User: The target is the Rho termination factor N-terminal domain-containing protein from Marinilactibacillus psychrotolerans: MEDKQYVAVEYFRDMEDENTEYDFGTIYPREGVDVPEERIQSLLTGKNRRNKKMIMEIKRLDPKLSKEEELEALKVDELKELAEQKEVEYDSKTTKPQLIKALLEAKE

The starting nanobody is: QVQLVESGGGLVQPRGSLRLSCAASGFTIIGRFMSWYRQAPGKEREMVSTIAPRSGRTNYSDSVKGRFTISRDNAKNTVYLHMNSLKPEDTAVYYCNAYGYFSAPWGQGTQVTVSS

The two are predicted to dock like this:
């Protein structure tokens, strides 16, 4: 399996795959289709006839990853949202490593 | 261990309503696309609805647009599918899914049966 997953962020028909339709939030490519890296980069970067980014990349994680590894995959804003849910305090000076440490120490 | 548990299914008459729930454990749904899929007997699993992590933007298959509503509650680590105007064609096992794992963390699903 590839270590990356792609998701459509615009509606498009993929002329290089039998005009398969993709709409926002669908996994790209459809099951069973191999797509050349050049095509992937074209859709990711907007270097295509439509001059528009059509898919986004999501890094795949092992579901058996440690809690720390899961937290490291989150963005700072997402860590802050989680901190608020778990009543973990932070301020404008709190760094990502500090947020992660505090979240790991928080009671479940 | 990453786990998704679907609930809320049941037997309902046509034009009825159900609310499905998907409780996540072992990870936070914050930051993830979450989707509902369904699988009727003899058919491939198909996407029903999806919801984006930040924007909350939603999308629906044509077969359910206007009848189903997906929502997320990050504080409860739960995703919902509100199903209205149910039809016999909606009969299936419904699964939720979290994007971004090598092995999709499919649960056992919840059966929805709409009587004919």
């Amino acid at each position: 399996m590839e270590d990356k997953q792609y998701v459509a962020v615009e509606y498009f028909r993929d002329m290089e795959d039998e005009n398969t339709e993709y709409d926002f939030g669908t996994i790209y490519p459809r099951e069973g289709v191999d797509v050349p890296e050049e095509r992937i980069q074209s859709l990711l970067t907007g270097k295509n006839r439509r001059n528009k980014k059509m898919i986004m990349e999501i890094k795949r994680l092992d579901p058996k990853l440690s809690k720390e590894e899961e937290l490291e995959a989150l963005k700072v804003d997402e860590l802050k949202e989680l901190a608020e849910q778990k009543e973990v305090e932070y301020d404008s000076k709190t760094t990502k490593p500090q947020l992660i440490k505090a979240l790991l120490e928080a009671k479940e | 261990q990453v786990q998704l548990v679907e609930s809320g299914g049941g037997l309902v008459q046509p034009r009825g309503s159900l609310r499905l729930s998907c409780a996540a454990s072992g990870f936070t749904i914050i930051g993830r696309f979450m989707s509902w899929y369904r699988q009727a007997p003899g058919k491939e699993r198909e996407m029903v609805s999806t919801i984006a992590p930040r924007s909350g933007r939603t999308n629906y298959s044509d077969s359910v647009k206007g009848r189903f509503t997906i929502s997320r509650d990050n504080a409860k680590n739960t995703v919902y599918l509100h199903m209205n105007s149910l039809k016999p064609e909606d009969t299936a096992v419904y699964y939720c899914n979290a994007y971004g794992y090598f092995s999709a963390p499919w649960g056992q699903g919840t059966q929805v049966t709409v009587s004919s």

How does it sit?

Model: All structures and binding outcomes here come from computation, not measurement. Numbering runs sequentially along each chain, without an antibody scheme. The nanobody's F33 and Y99 cover a patch around target V7 and G25, CDR3 follows the target's L61 loop, and CDR1 and CDR2 reach the helix bearing target E78, E81 and L82.

User: In CDR2, R54 forms a salt bridge with target E78, close to the like-charged K75. In CDR3, Y101 touches target L61 and P63 and hydrogen-bonds to E70. Would R54→I with Y101→N make a stronger or weaker candidate?

Model: Much weaker, it seems, with no reliable placement predicted. Losing both links to target glutamates may be responsible.

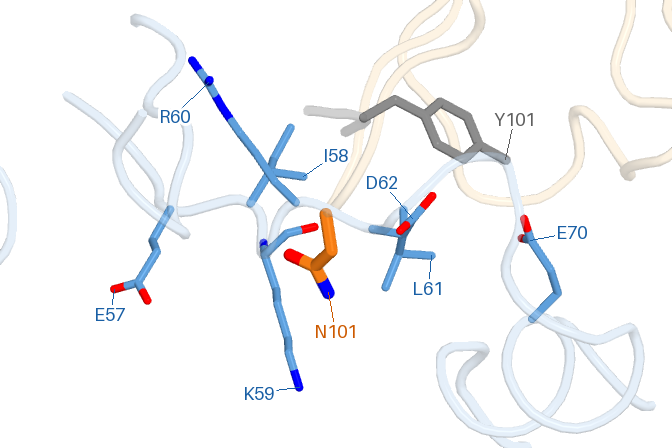
Y101→N overlaid near target L61 and E70, with the old side chain gray, the new orange and the target blue. Only one of the repeated predictions is pictured each time, with dashes for its possible hydrogen bonds; the description keeps to bonds found in a majority of the models.

User: N59 in CDR2 hydrogen-bonds to target D23 and the F24 backbone. Y99 in CDR3 contacts target V7, I27 and I58 and hydrogen-bonds to the G25 backbone. Do N59→S and Y99→F strengthen binding?

Model: No, predicted binding gets far weaker, and the pose is uncertain. Serine is shorter and phenylalanine lacks the hydroxyl, so either could lose hydrogen bonds.

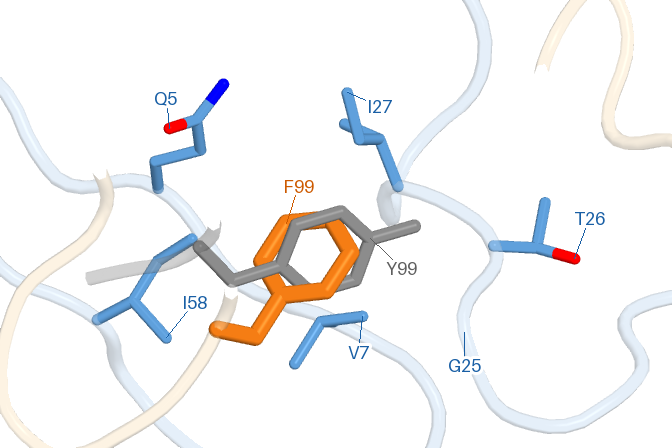
Y99→F near target V7, G25 and I27.

User: Does R54→Y, giving up the bridge to target E78, weaken the interaction when paired with S103→H, at a CDR3 position that only grazes target P63?

Model: Yes, sharply, in the prediction. No dependable pose emerges to show which larger ring, if either, fits poorly.

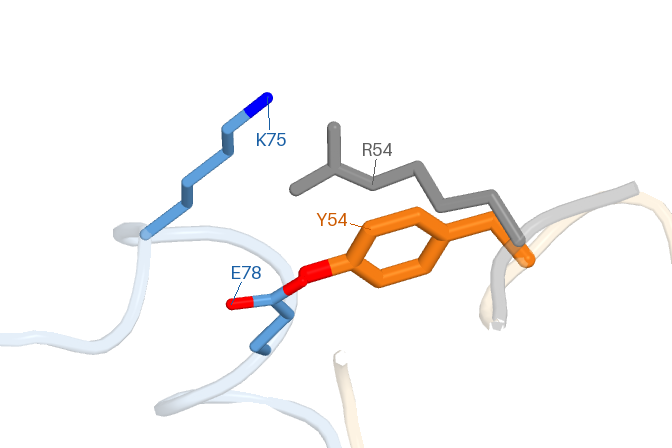
R54→Y overlaid near target K75 and E78.

User: F33 in CDR1 rests against target V7, F24, G25 and M56. How does F33→L fare with Y101→H, which replaces the tyrosine bonded to target E70?

Model: It looks like a much weaker candidate, without a trustworthy pose. Leucine may underfill the hydrophobic patch, though histidine could also contribute.

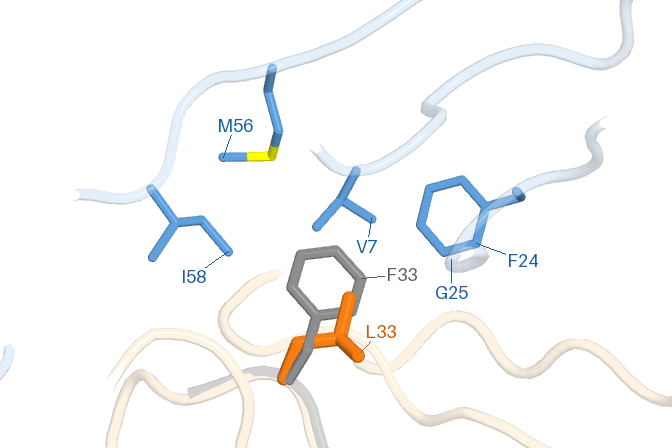
F33→L overlaid near target V7, F24 and M56.

User: I30 in CDR1 lies against target E78, E81 and L82, and R57 in CDR2 against target F24. Do I30→L and R57→Q improve binding?

Model: No, expected binding falls steeply, and placement is unclear. Altered branching or a shorter side chain might spoil the fit, but the contacts don't settle it.

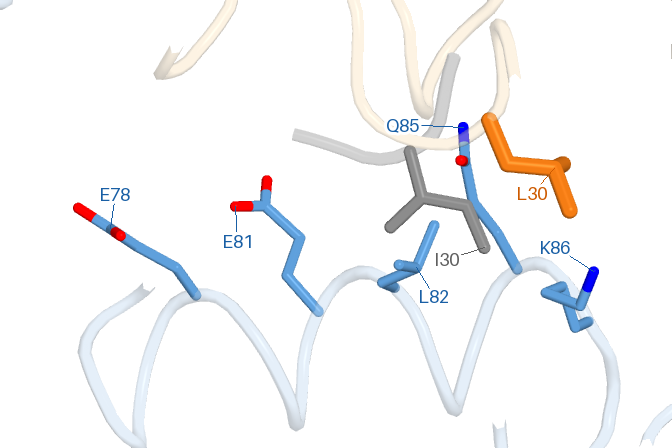
I30→L near target E78, E81 and L82.

User: G100 in CDR3 makes backbone hydrogen bonds with target Q5 and L61. Does G100→Y weaken the interaction, together with R54→E, which reverses the charge facing target E78?

Model: Yes, it is predicted to weaken greatly, leaving no credible pose. Glutamate may repel target E78, and tyrosine may crowd a close backbone approach.

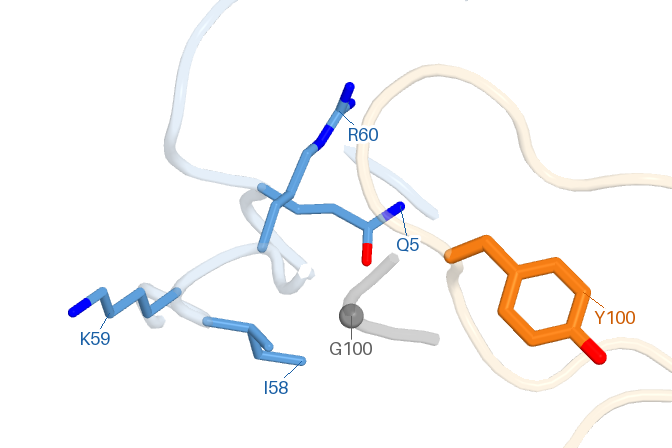
G100→Y overlaid near target Q5, I58 and R60.

User: R32 in CDR1 pairs with target E70, as R54 does with target E78. Is a design with R32→G and R54→I stronger or weaker?

Model: Far weaker, apparently, and the prediction cannot place it securely. Removing both salt bridges plausibly leaves too little holding the helices.

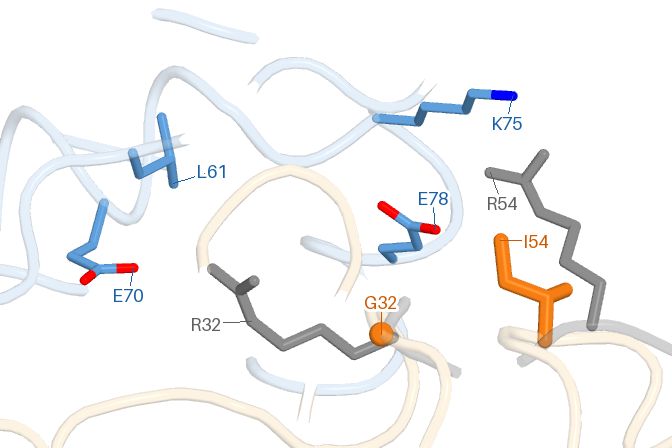
R32→G and R54→I overlaid near target E70 and E78.

User: G31 in CDR1 only brushes target E78. Does G31→L strengthen binding when R54→S removes the bridge to that same glutamate?

Model: Yes, predicted binding strengthens, and this design becomes the incumbent. L31 meets target L74 and L82, while S54 hydrogen-bonds to target E81. The nanobody's Q1 and V2 gain backbone bonds to target L65 and P63, and its I30 moves over to target Q85. Added hydrophobic contact and relief from target K75's positive charge may both help.

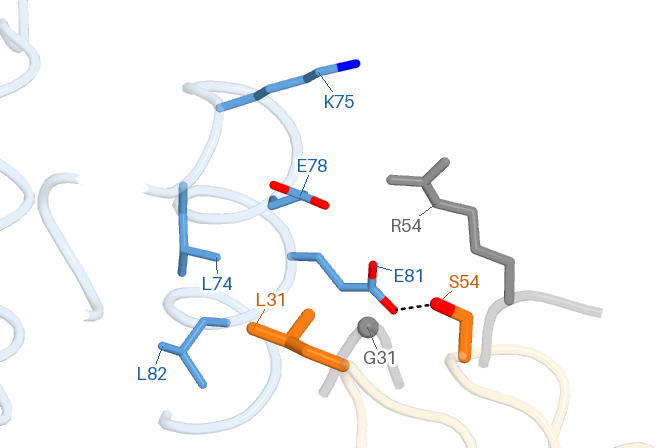
G31→L and R54→S near target L74, E81 and L82.

User: In this incumbent, I30 touches target Q85 and R57 still touches target F24. Do I30→L and R57→S loosen the interaction?

Model: Yes, severely, by prediction, with no settled pose. Both designs carrying L30 also shorten R57, so the cause stays ambiguous.

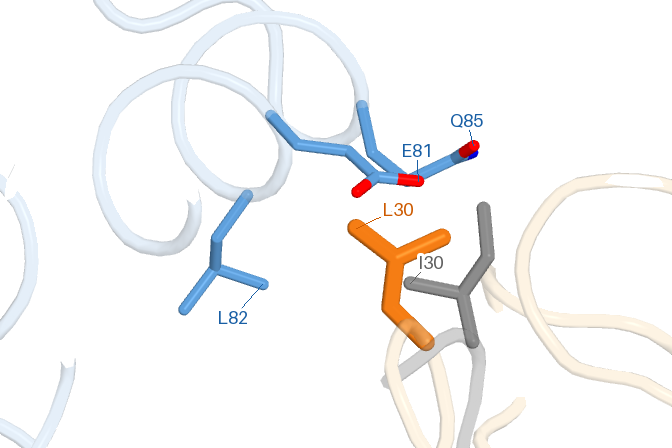
I30→L overlaid near target L82 and Q85.

User: R32 still bridges to target E70, and Y99 contacts target V7, I27 and the G25 backbone. Would R32→I with Y99→K be stronger or weaker?

Model: Much weaker, it seems, and its modelled position is unreliable. The pair removes a salt bridge and probably puts a charge on a hydrophobic patch.

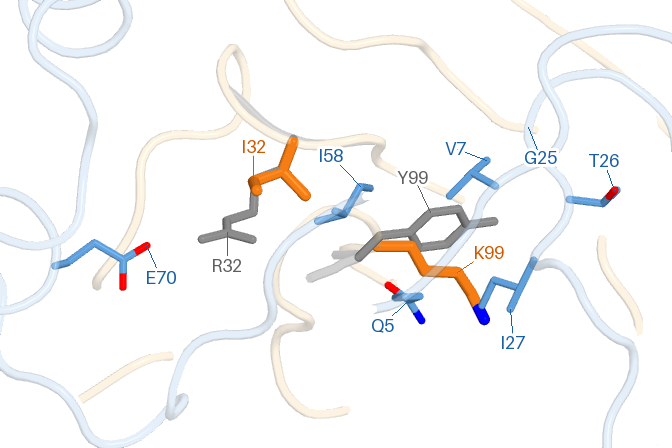
R32→I and Y99→K overlaid near target E70, V7 and I27.

User: In CDR1, T28 touches target L82, and L31 touches target L74 and L82. Do T28→Q and L31→R strengthen binding?

Model: No, computed binding gets far weaker, and the pose shifts. R31 contacts target A73 and L74, hydrogen-bonding to the A73 backbone, while Q28 only skims target E70 and L82. The nanobody loses R32's salt bridge and the Q1 and V2 backbone bonds. Polar replacements may suit target L82 poorly.

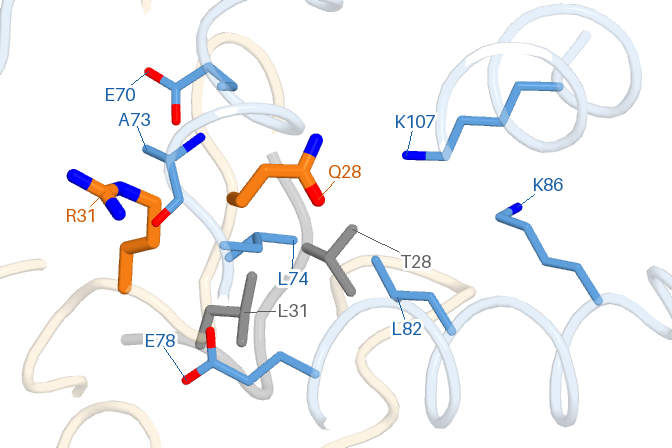
T28→Q and L31→R near target A73, L74 and L82.

User: Y101 still touches target L61, P63 and E70, and S103 has only glancing contact with target P63. Do Y101→W and S103→L weaken the interaction?

Model: Yes, the predicted loss is large, with no convincing pose. Two bulkier side chains may overcrowd CDR3.

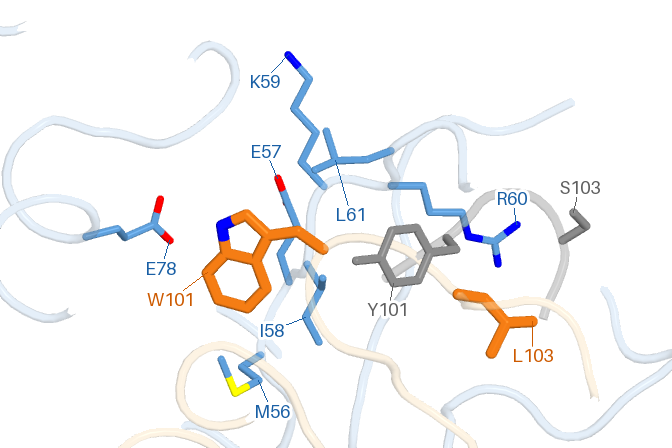
Y101→W and S103→L overlaid near target R60 and L61.

User: S54 hydrogen-bonds to target E81, and Y101 to target E70. Do S54→I and Y101→N make a stronger or weaker candidate?

Model: Stronger, the prediction suggests, so this is the new incumbent. The pose shifts: I54 lies against target E78, E81 and L82, and N101 against target L61. The nanobody's V2 and F27 also reach target L61, and its T28 bonds to target E70, although the Q1 and V2 backbone bonds disappear.

This design differs from the first variant only in having L31, so that leucine decides how I54 and N101 fare together, perhaps by supporting the shifted pose.

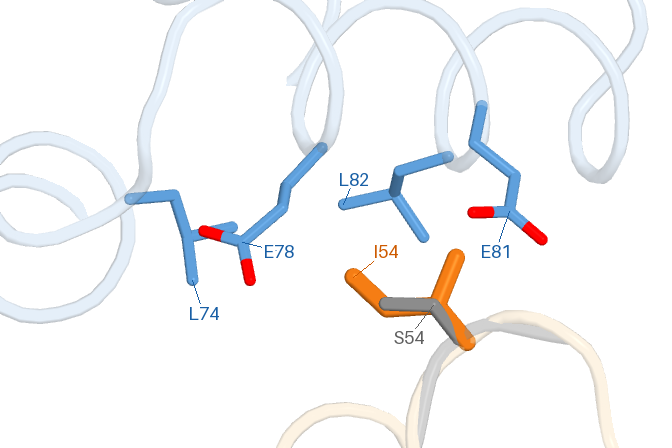
S54→I near target E78, E81 and L82, with the old binder laid onto the new pose.

User: F27 in CDR1 now rests on target L61, while S55 in CDR2 hardly reaches target E81 and Q85. Do F27→S and S55→Y strengthen binding?

Model: No, it is predicted to be far weaker. Y55 contacts target E78 and E81 and hydrogen-bonds to the D77 backbone, and R32 regains its bridge to target E70. But S27 scarcely reaches target L61, T28 loses its bonds to target E70, and V2 leaves target P63. Those losses presumably outweigh the gains.

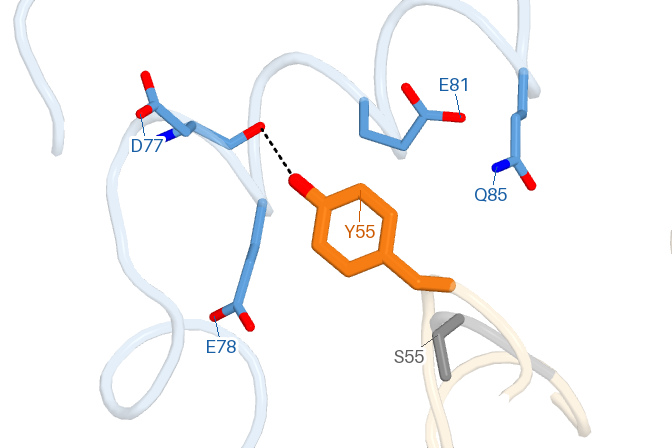
S55→Y near target D77, E78 and E81.

User: N59 bonds to target D23 and the F24 backbone, and N101 touches target L61. Do N59→R and N101→V weaken the interaction?

Model: Yes, greatly, as modelled, and the pose is doubtful. Arginine could complement target D23 in charge, but may be too long to reproduce asparagine's bonds. Valine's share is unknown.

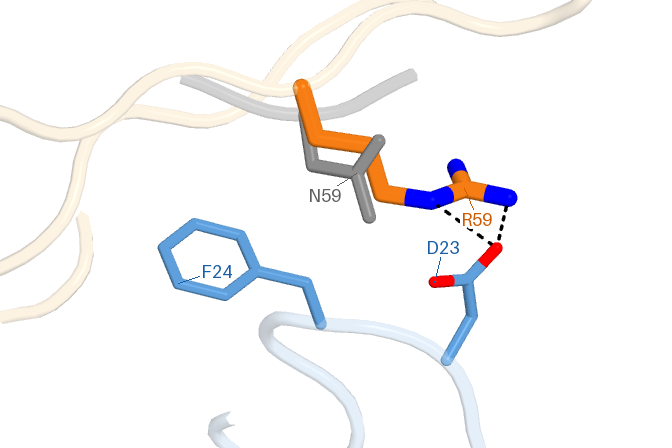
N59→R near target D23 and F24.

User: L31 now touches target E70, and G100 keeps its backbone bonds to target Q5 and L61. Is L31→F with G100→D stronger or weaker?

Model: Much weaker, it appears, with no firm placement predicted. As with Y100, there may be no room for a side chain, though the bulkier F31 could also interfere.

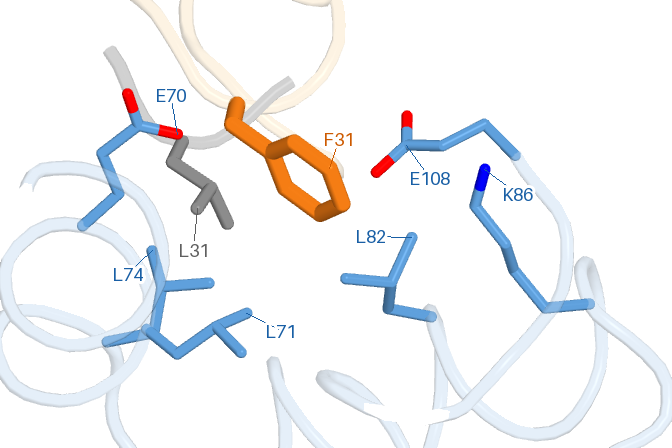
L31→F near target E70, L74 and L82.

User: Which design is best overall?

Model: The incumbent carrying G31→L, R54→I and Y101→N, which is predicted to bind far better than the start, with a confidently modelled interface: QVQLVESGGGLVQPRGSLRLSCAASGFTIILRFMSWYRQAPGKEREMVSTIAPISGRTNYSDSVKGRFTISRDNAKNTVYLHMNSLKPEDTAVYYCNAYGNFSAPWGQGTQVTVSS

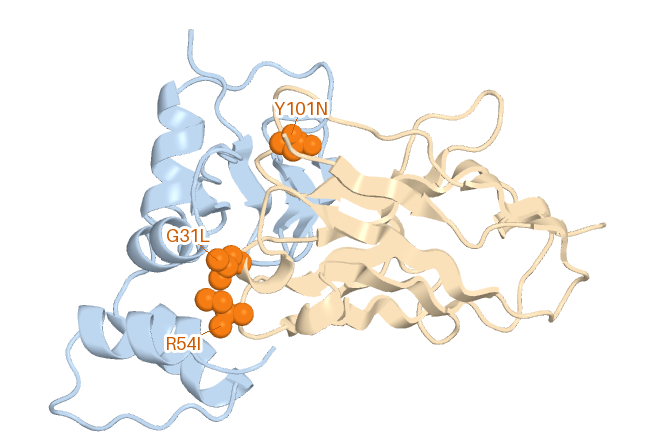
The final complex, with the target pale blue, the nanobody pale orange and changed side chains as orange spheres.

User: What does this target want from a binder?

Model: The predictions favor aromatic F33 and Y99 over target V7, G25 and I58, with N59 hydrogen-bonding to target D23 and F24. They favor glycine at nanobody position 100, whose backbone bonds to target Q5 and L61, and hydrophobic V2 and F27 around target L61.

Along the target's helices, they favor aliphatic I30, L31 and I54, with T28 bonding to target E70. These helices are acidic, yet the best design has no salt bridge to them. I54 and the compact N101 are favored as a pair only with L31 present.

The predictions argue against extra bulk in CDR3, charges at nanobody positions 31, 99 or 100, and shrinking F27, F33 or R57. Because those changes all come in pairs, each individual warning remains tentative.